# Designing a minibinder against a NusG-like protein

The target is a NusG-like N-terminal domain-containing protein from Maritimibacter.

Target sequence: MKTAINYLGYAKTGHEFEVCEELEGQGIEAWAGRVIRWKRSGKKRHPDPHEEPVLPNYVFMALDDRTFHSALRVRFLANTLVMLGPADRRDLAKFQAIVEAEFEKQDRIRRNAEMPKAEFDPGQEIEIIGGPFADKIGTFRRIVERSNQLFPKLEADVGGLRLQLDPLDVRGAG

Starting binder: QKKEDEKVVKNFLKKLAKEPEKSFSLSDFLRFLIDFFLIIKNLDDELQQEFYKEFRELAKKFRRR

Computed backbone of the complex, before any changes:
Amino acid sequence: MKTAINYLGYAKTGHEFEVCEELEGQGIEAWAGRVIRWKRSGKKRHPDPHEEPVLPNYVFMALDDRTFHSALRVRFLANTLVMLGPADRRDLAKFQAIVEAEFEKQDRIRRNAEMPKAEFDPGQEIEIIGGPFADKIGTFRRIVERSNQLFPKLEADVGGLRLQLDPLDVRGAG
Amino acid sequence: QKKEDEKVVKNFLKKLAKEPEKSFSLSDFLRFLIDFFLIIKNLDDELQQEFYKEFRELAKKFRRR
Repeated sequence: MKTAINYLGYAKTGHEFEVCEELEGQGIEAWAGRVIRWKRSGKKRHPDPHEEPVLPNYVFMALDDRTFHSALRVRFLANTLVMLGPADRRDLAKFQAIVEAEFEKQDRIRRNAEMPKAEFDPGQEIEIIGGPFADKIGTFRRIVERSNQLFPKLEADVGGLRLQLDPLDVRGAG
Repeated sequence: QKKEDEKVVKNFLKKLAKEPEKSFSLSDFLRFLIDFFLIIKNLDDELQQEFYKEFRELAKKFRRR
């Protein structure tokens, strides 16, 4: 069960991830690259994150003789499949790696934005658990919210420096 | 600078849009995709979002092959 992605298919617009889920439900490895776009609803100050396909309509899948016909029955997937050559597979692997790395960065921004508002008291000790100041203790000061930021930051004193920290990089000491 | 970064990305996208409906192979397209993402990955978030929208519209033109 080690078939690498070897086919490109075409999903109906807006159904790329649904097609991937259906393929995965049939035991077929599938990939449609994800990007997070931040969209404002009306005149909201902060936009909301939305996952969208990196390449509209493109779905990549790993097929063999046993799964080929099952893939052709997937709803919203066109019946034209393009086999990837060796050079295509190498380039796709590079593309996937880049897209996945960027998505992880975008997802971290989303996770920070979805964190509950911190409930530390001013002066409370906090532990830094990520970023360049990991394993250090800080003193919480306040929440900093700015209109050009996708999530609020935590202002804290760390080793005599006043820093702004991501919510994901901090927890209460103790 | 934000303005310089915008010019670089816009020029890259214009080059991609000028490729006619021709034998643009899937391999060529994937290489362009790699280059595009390497260019934009260090831009600020707002600029990335803007150019990503433009890129996605162009990418629809290259879904064949």

All structures and binding effects here are computed rather than measured, and may be mistaken.

## The helix faces and their edges

Problem: Does the binder edit F62Y hold the target more firmly than the starting design does?

Solution: No, less firmly, by prediction. Binder F62, in helix 3, only grazes target Y58. Tyrosine adds just a hydroxyl, and this variant cannot be placed reliably, so the loss goes unexplained.

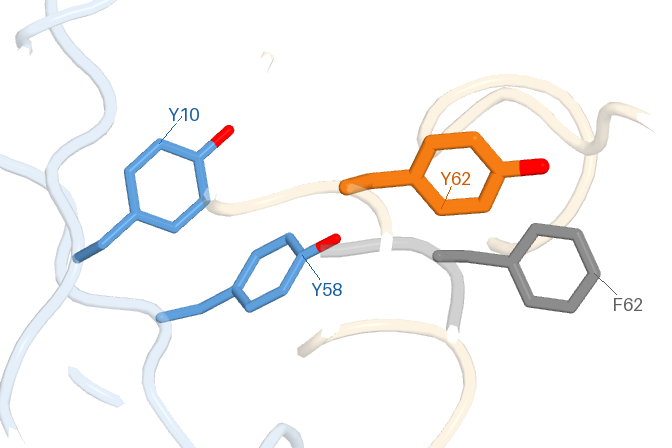
F62Y near target Y10 and Y58, overlaid on the earlier pose, with the old side chain gray, the new orange and target residues blue. Each close-up shows one of several predicted models, with close polar atoms joined by dashes; only those that persist from model to model count as bonds in the text.

Problem: Is L26Q+S27H+I34Q+F62Q bad news for binding?

Solution: Yes, predicted binding suffers. In the starting helix 2, L26 rests against target L8 and D88, S27 hydrogen-bonds to target D88 and D91, and I34 meets target D91, K94, F95 and I98. The variant has no dependable pose. Polar replacements may suit this partly greasy surface poorly, but no single edit can be blamed.

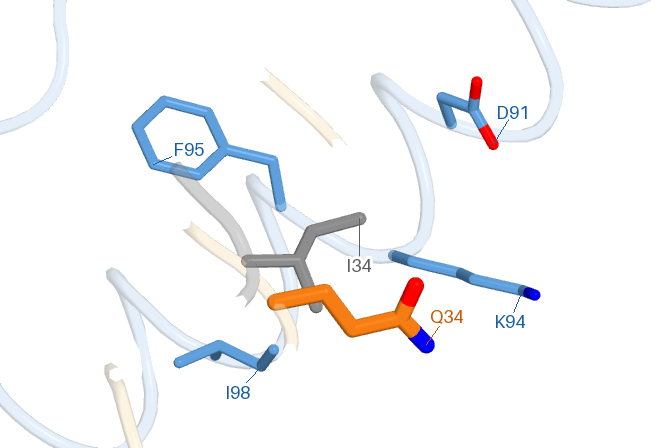
I34Q, overlaid on the earlier pose, near target D91, K94, F95 and I98.

Problem: Rate D45Y+Q49E+K53D+A59V as positive, negative or null for affinity.

Solution: Positive, the prediction says, and this becomes the current lead. In helix 3, Y45 reaches target W38, P47 and L150, where aspartate had no lasting partner. Binder E49 and D53 form salt bridges with target R37, and V59 settles against target L55, P56 and Y58. Both charge pairing and fuller packing plausibly contribute.

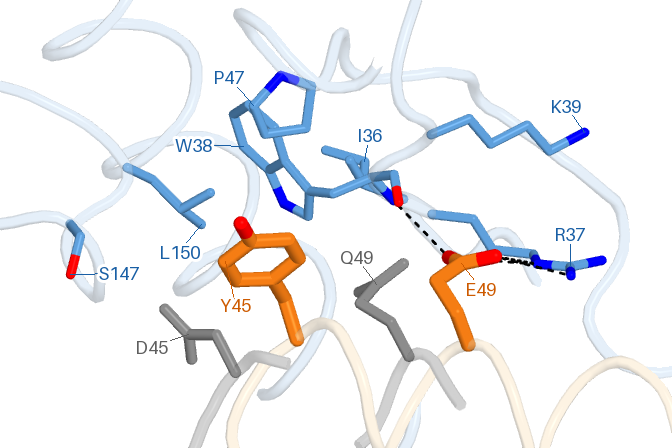
Q49E and D45Y with target R37, W38, P47 and L150.

## Around target L55 and F95

Problem: Is L33A likely to make the binder stickier?

Solution: Yes, it is predicted to be stickier, and the edit stays. In helix 2, leucine touches target L55 and F95. Alanine keeps the F95 contact, while binder F29 gains packing against target L55. Perhaps a smaller side chain lets the helix seat better.

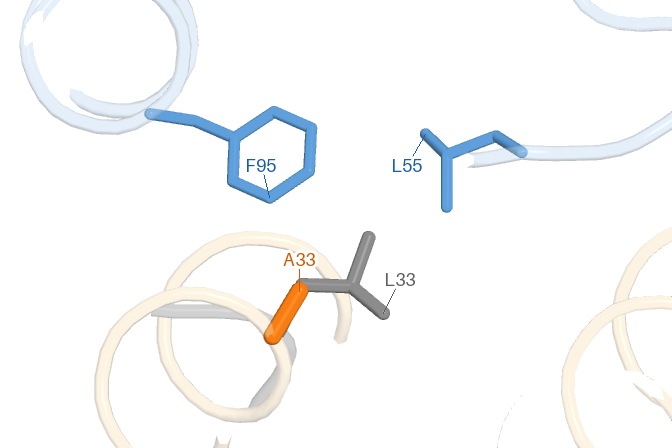
L33A beside target L55 and F95.

Problem: Does L30A+F62W weaken binding?

Solution: Yes, modelled binding falls sharply. Binder L30 nestles against target D91, L92 and F95, while F62 skims target Y58. No trustworthy pose emerges for the variant. Alanine may leave a cavity, though the bulky tryptophan could also be responsible.

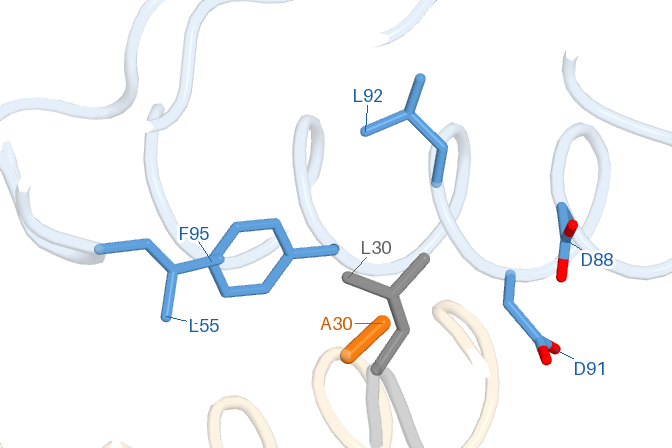
L30A among target L55, D88, D91, L92 and F95.

Problem: True or false: F29I+E50D strengthens binding.

Solution: True, predicted binding improves, and both edits are kept. Binder position 29 goes from packing against target L55 to brushing L55 and Y58, and position 50 has no stable contact either way. Binder L26 and K60 gain contacts with target Y58 and P56, respectively, so the benefit may be indirect.

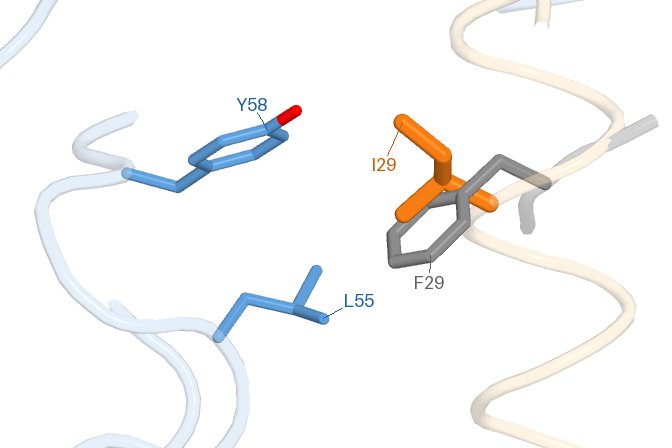
F29I beside target L55 and Y58.

## The target's R37 strand and nearby E102

Problem: Would you expect E49Y+R56L to grip the target more firmly than the current lead?

Solution: No, the computed grip is weaker. Binder Y49 still touches target R37 but cannot complement its charge. Binder L56 retains target P56 but loses arginine's hydrogen bond to the P53 backbone. Binder Y45 and E46 also release target R40. These losses may outweigh new hydrogen bonds elsewhere.

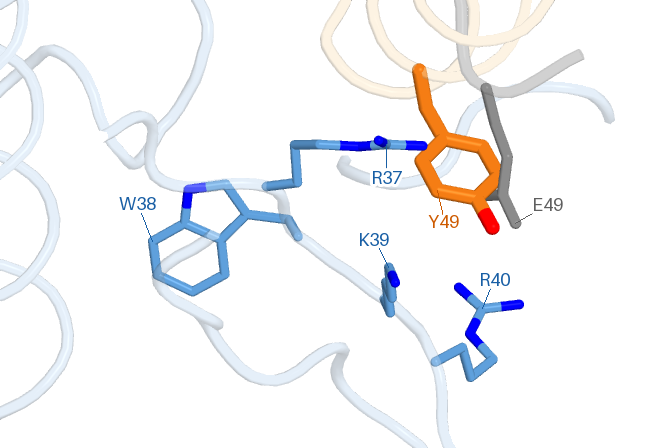
E49Y alongside target R37, W38, K39 and R40.

Problem: Frankly, is K2E+Y45E bad news for binding?

Solution: Yes, binding is expected to suffer. Binder Y45 lies against target W38, P47 and L150 and hydrogen-bonds to R40, whereas glutamate hardly reaches W38. Losing the ring is the likelier cause, although binder position 2 also gives up a faint contact with target N148.

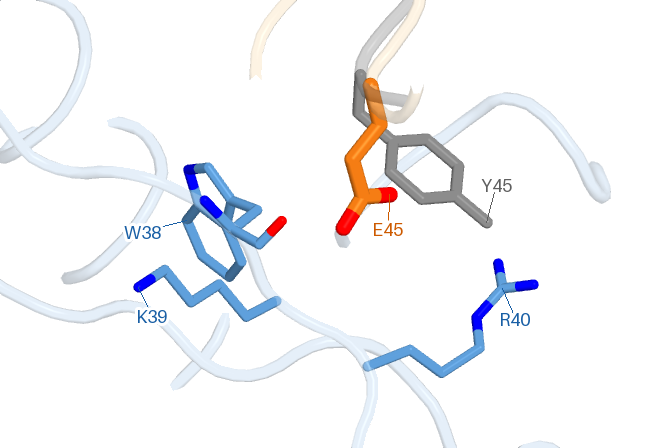
Y45E near target W38, K39 and R40, with the old binder overlaid on the new pose.

Problem: Is A33D+K41D+E49V+Y52G positive, negative or null for affinity?

Solution: Strongly negative, by prediction. In the current lead, A33 touches target F95, K41 pairs with target E102, E49 meets target R37 and W38, and Y52 covers target V35 and R37. The variant's placement is uncertain, but a buried charge, repulsion and a glycine-loosened helix are all plausible costs.

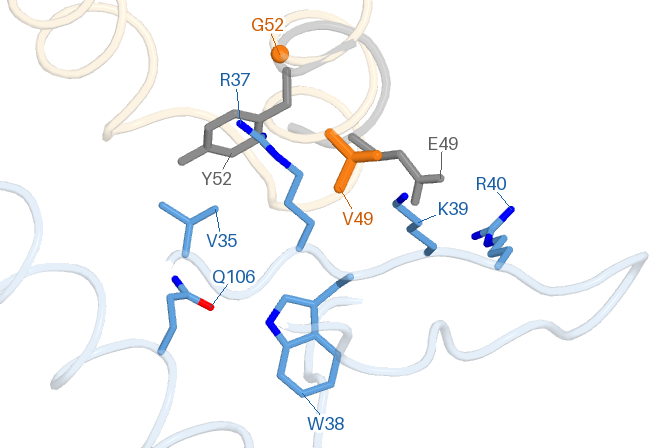
E49V and Y52G near target V35, R37 and W38.

Problem: Is F37Y+K41R likely to make the binder stickier?

Solution: No, it is modelled as less sticky. In helix 2, Y37 keeps target V54, V99 and E102 but loses phenylalanine's contacts with V35 and I98. Binder R41 preserves the salt bridge to target E102. The added hydroxyl may fit poorly in this largely nonpolar spot, though its effect is not isolated.

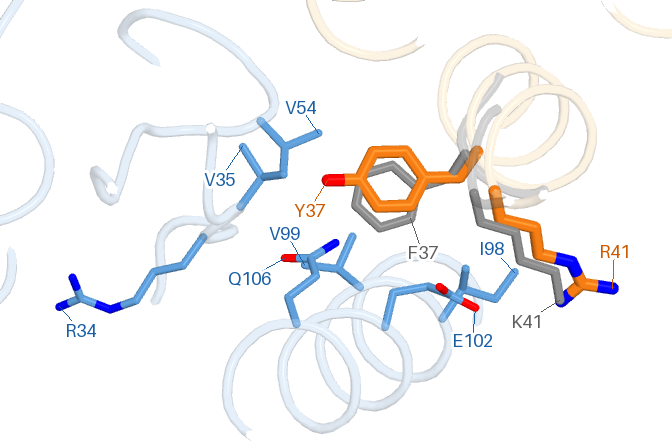
F37Y and K41R with target V35, V54, I98, V99 and E102.

## Along binder helix 2 and out to the periphery

Problem: Does L26V+F37L weaken binding?

Solution: No, it strengthens predicted binding, and the variant becomes the current lead. Binder V26 keeps target L8 and D88 while trading Y58 and F60 for L84. Binder L37 retains only target V54 and I98. Binder S27 and I29 gain packing, which suggests that trimming bulk improves the overall fit.

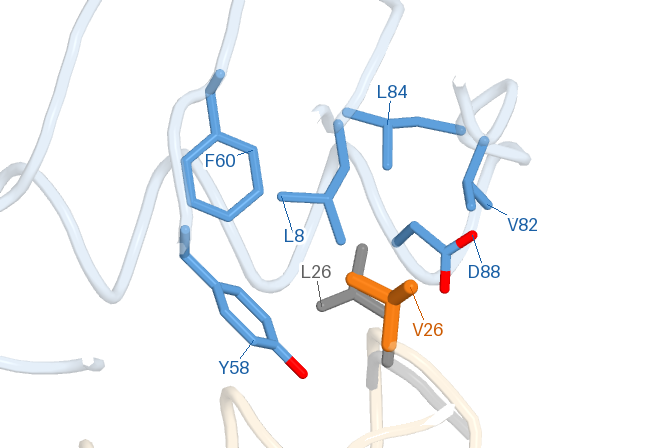
L26V among target L8, Y58, F60, L84 and D88.

Problem: True or false: D5I+L47G strengthens binding.

Solution: False; computed binding is essentially unchanged, so the current lead stands. Neither position, in helices 1 and 3, holds a steady target contact before or after. Binder E49 loses some contact with target R37 and W38, at no evident cost.

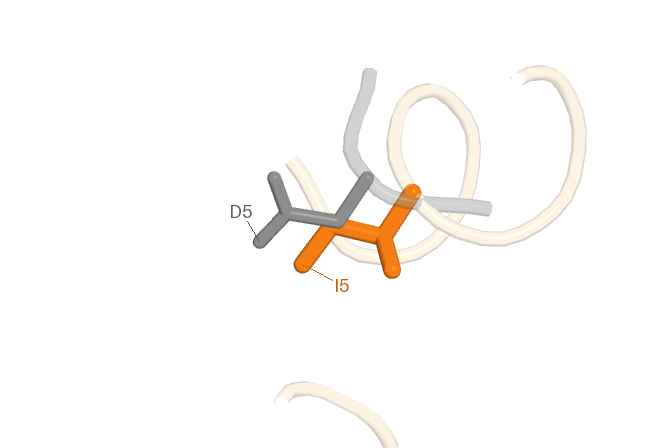
D5I, with no target residue close enough to draw.

Problem: Would R31F+I34F leave the target bound more firmly than the current lead does?

Solution: No, far less firmly, according to the prediction. Binder R31 forms a salt bridge with target D91 that phenylalanine cannot. Binder F34 keeps target I98 but loses isoleucine's contacts with K94 and F95. Lost charge pairing, poorer shape or both could explain the drop.

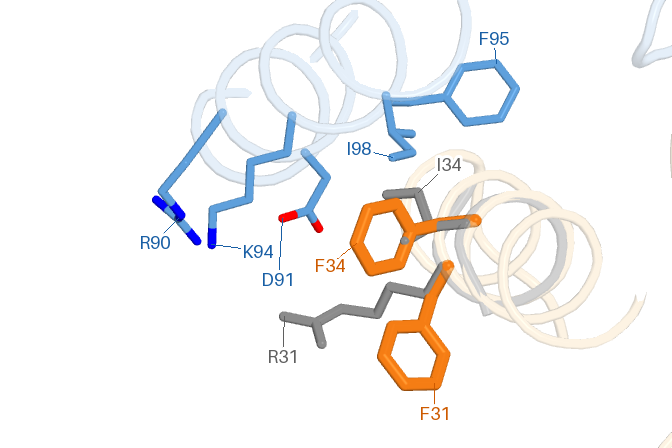
I34F and R31F near target D91, K94, F95 and I98.

Problem: Does A33I+R63Q spell bad news for binding?

Solution: Yes, modelled binding suffers. Binder I33 touches target L55 and F95 as alanine does, but binder V26 and I29 lose packing, as though bulk shifts the helix. Near the binder's end, position 63 exchanges target Y10 and a hydrogen bond to N57 for L55 and Y58, which may also matter.

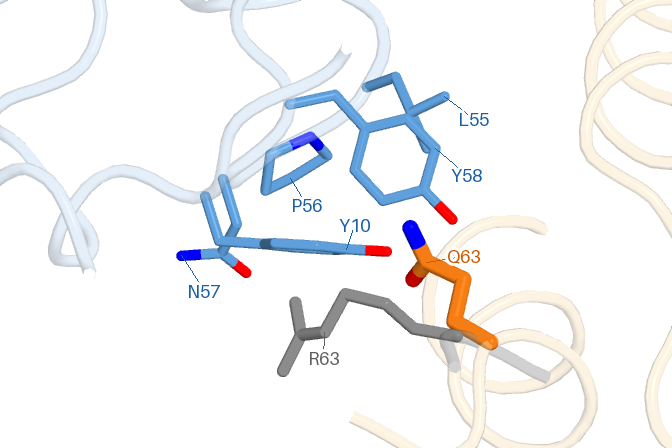
R63Q near target Y10, L55, N57 and Y58.

Problem: Rate L30I+R63I as positive, negative or null for affinity.

Solution: Null, most likely, as predicted affinity hardly moves; neither edit is kept. Binder I30 preserves leucine's partners and adds target F60. Binder I63 loses the hydrogen bond to target N57 but lies against Y10, P56 and Y58, perhaps an even trade.

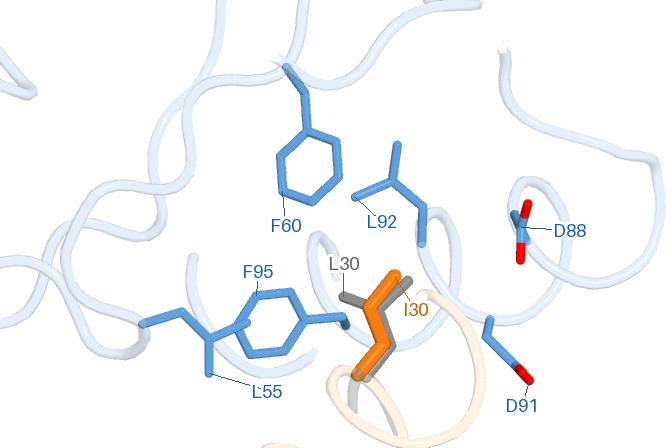
L30I among target F60, D91, L92 and F95.

Problem: Is A33E+E49K likely to make the binder stickier?

Solution: No, it is expected to be much less sticky. Binder E33 puts a carboxylate against nonpolar target L55 and F95. Binder K49 replaces a salt bridge to target R37 with a like charge and loses target W38. Either mismatch could be costly.

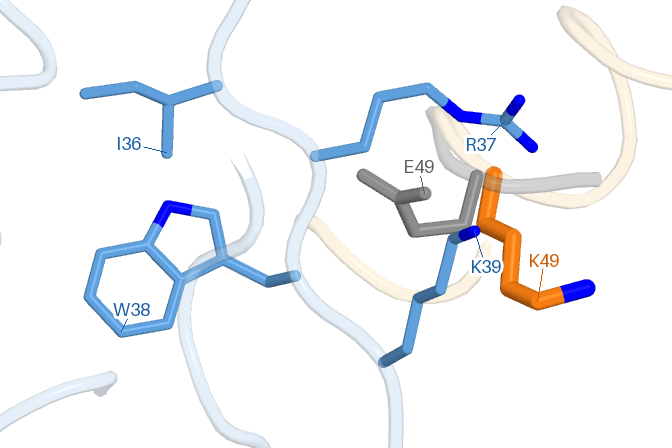
E49K beside target I36, R37, W38 and K39.

## The whole interface

The best design carries L26V+F29I+L33A+F37L+D45Y+Q49E+E50D+K53D+A59V. It is predicted to bind far better than the start, with a confidently modelled interface.

Final binder: QKKEDEKVVKNFLKKLAKEPEKSFSVSDILRFAIDFLLIIKNLDYELQEDFYDEFRELVKKFRRR

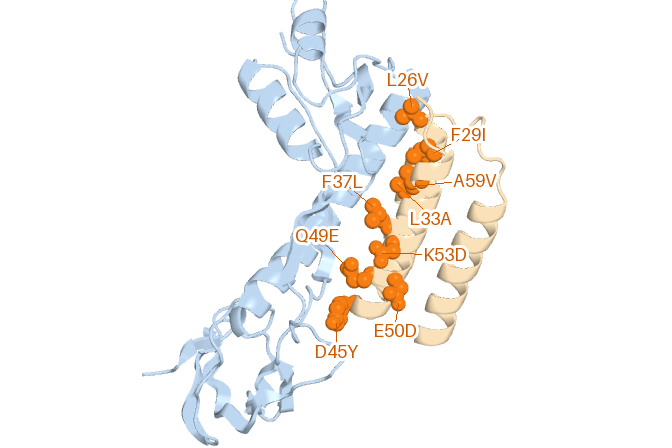
The final complex, with the target pale blue, the binder pale orange and side chains changed from the start as orange spheres.

On binder helix 2, the predictions favor compact nonpolar side chains: V26, I29, L30 or I30, A33, I34 and L37, facing a surface that includes target L8, V54, L55, F95 and I98. Only alanine at 33 shows its benefit as a lone edit. Alongside them, binder S27 and R31 supply polar partners for target D91, and K41 sits against target E102.

On helix 3, they favor acidic residues at 49 and 53 for target R37 and at 46 for target R40, tyrosines at 45 and 52 against target W38 and V35, and valine at 59 against target L55 and P56.

They disfavor tyrosine at binder position 62 and, judging from combined edits, bulk or charge at 33, alanine at 30, aromatics at 31 and 34, tyrosine at 37, and the loss of either the ring at 45 or the negative charge at 49.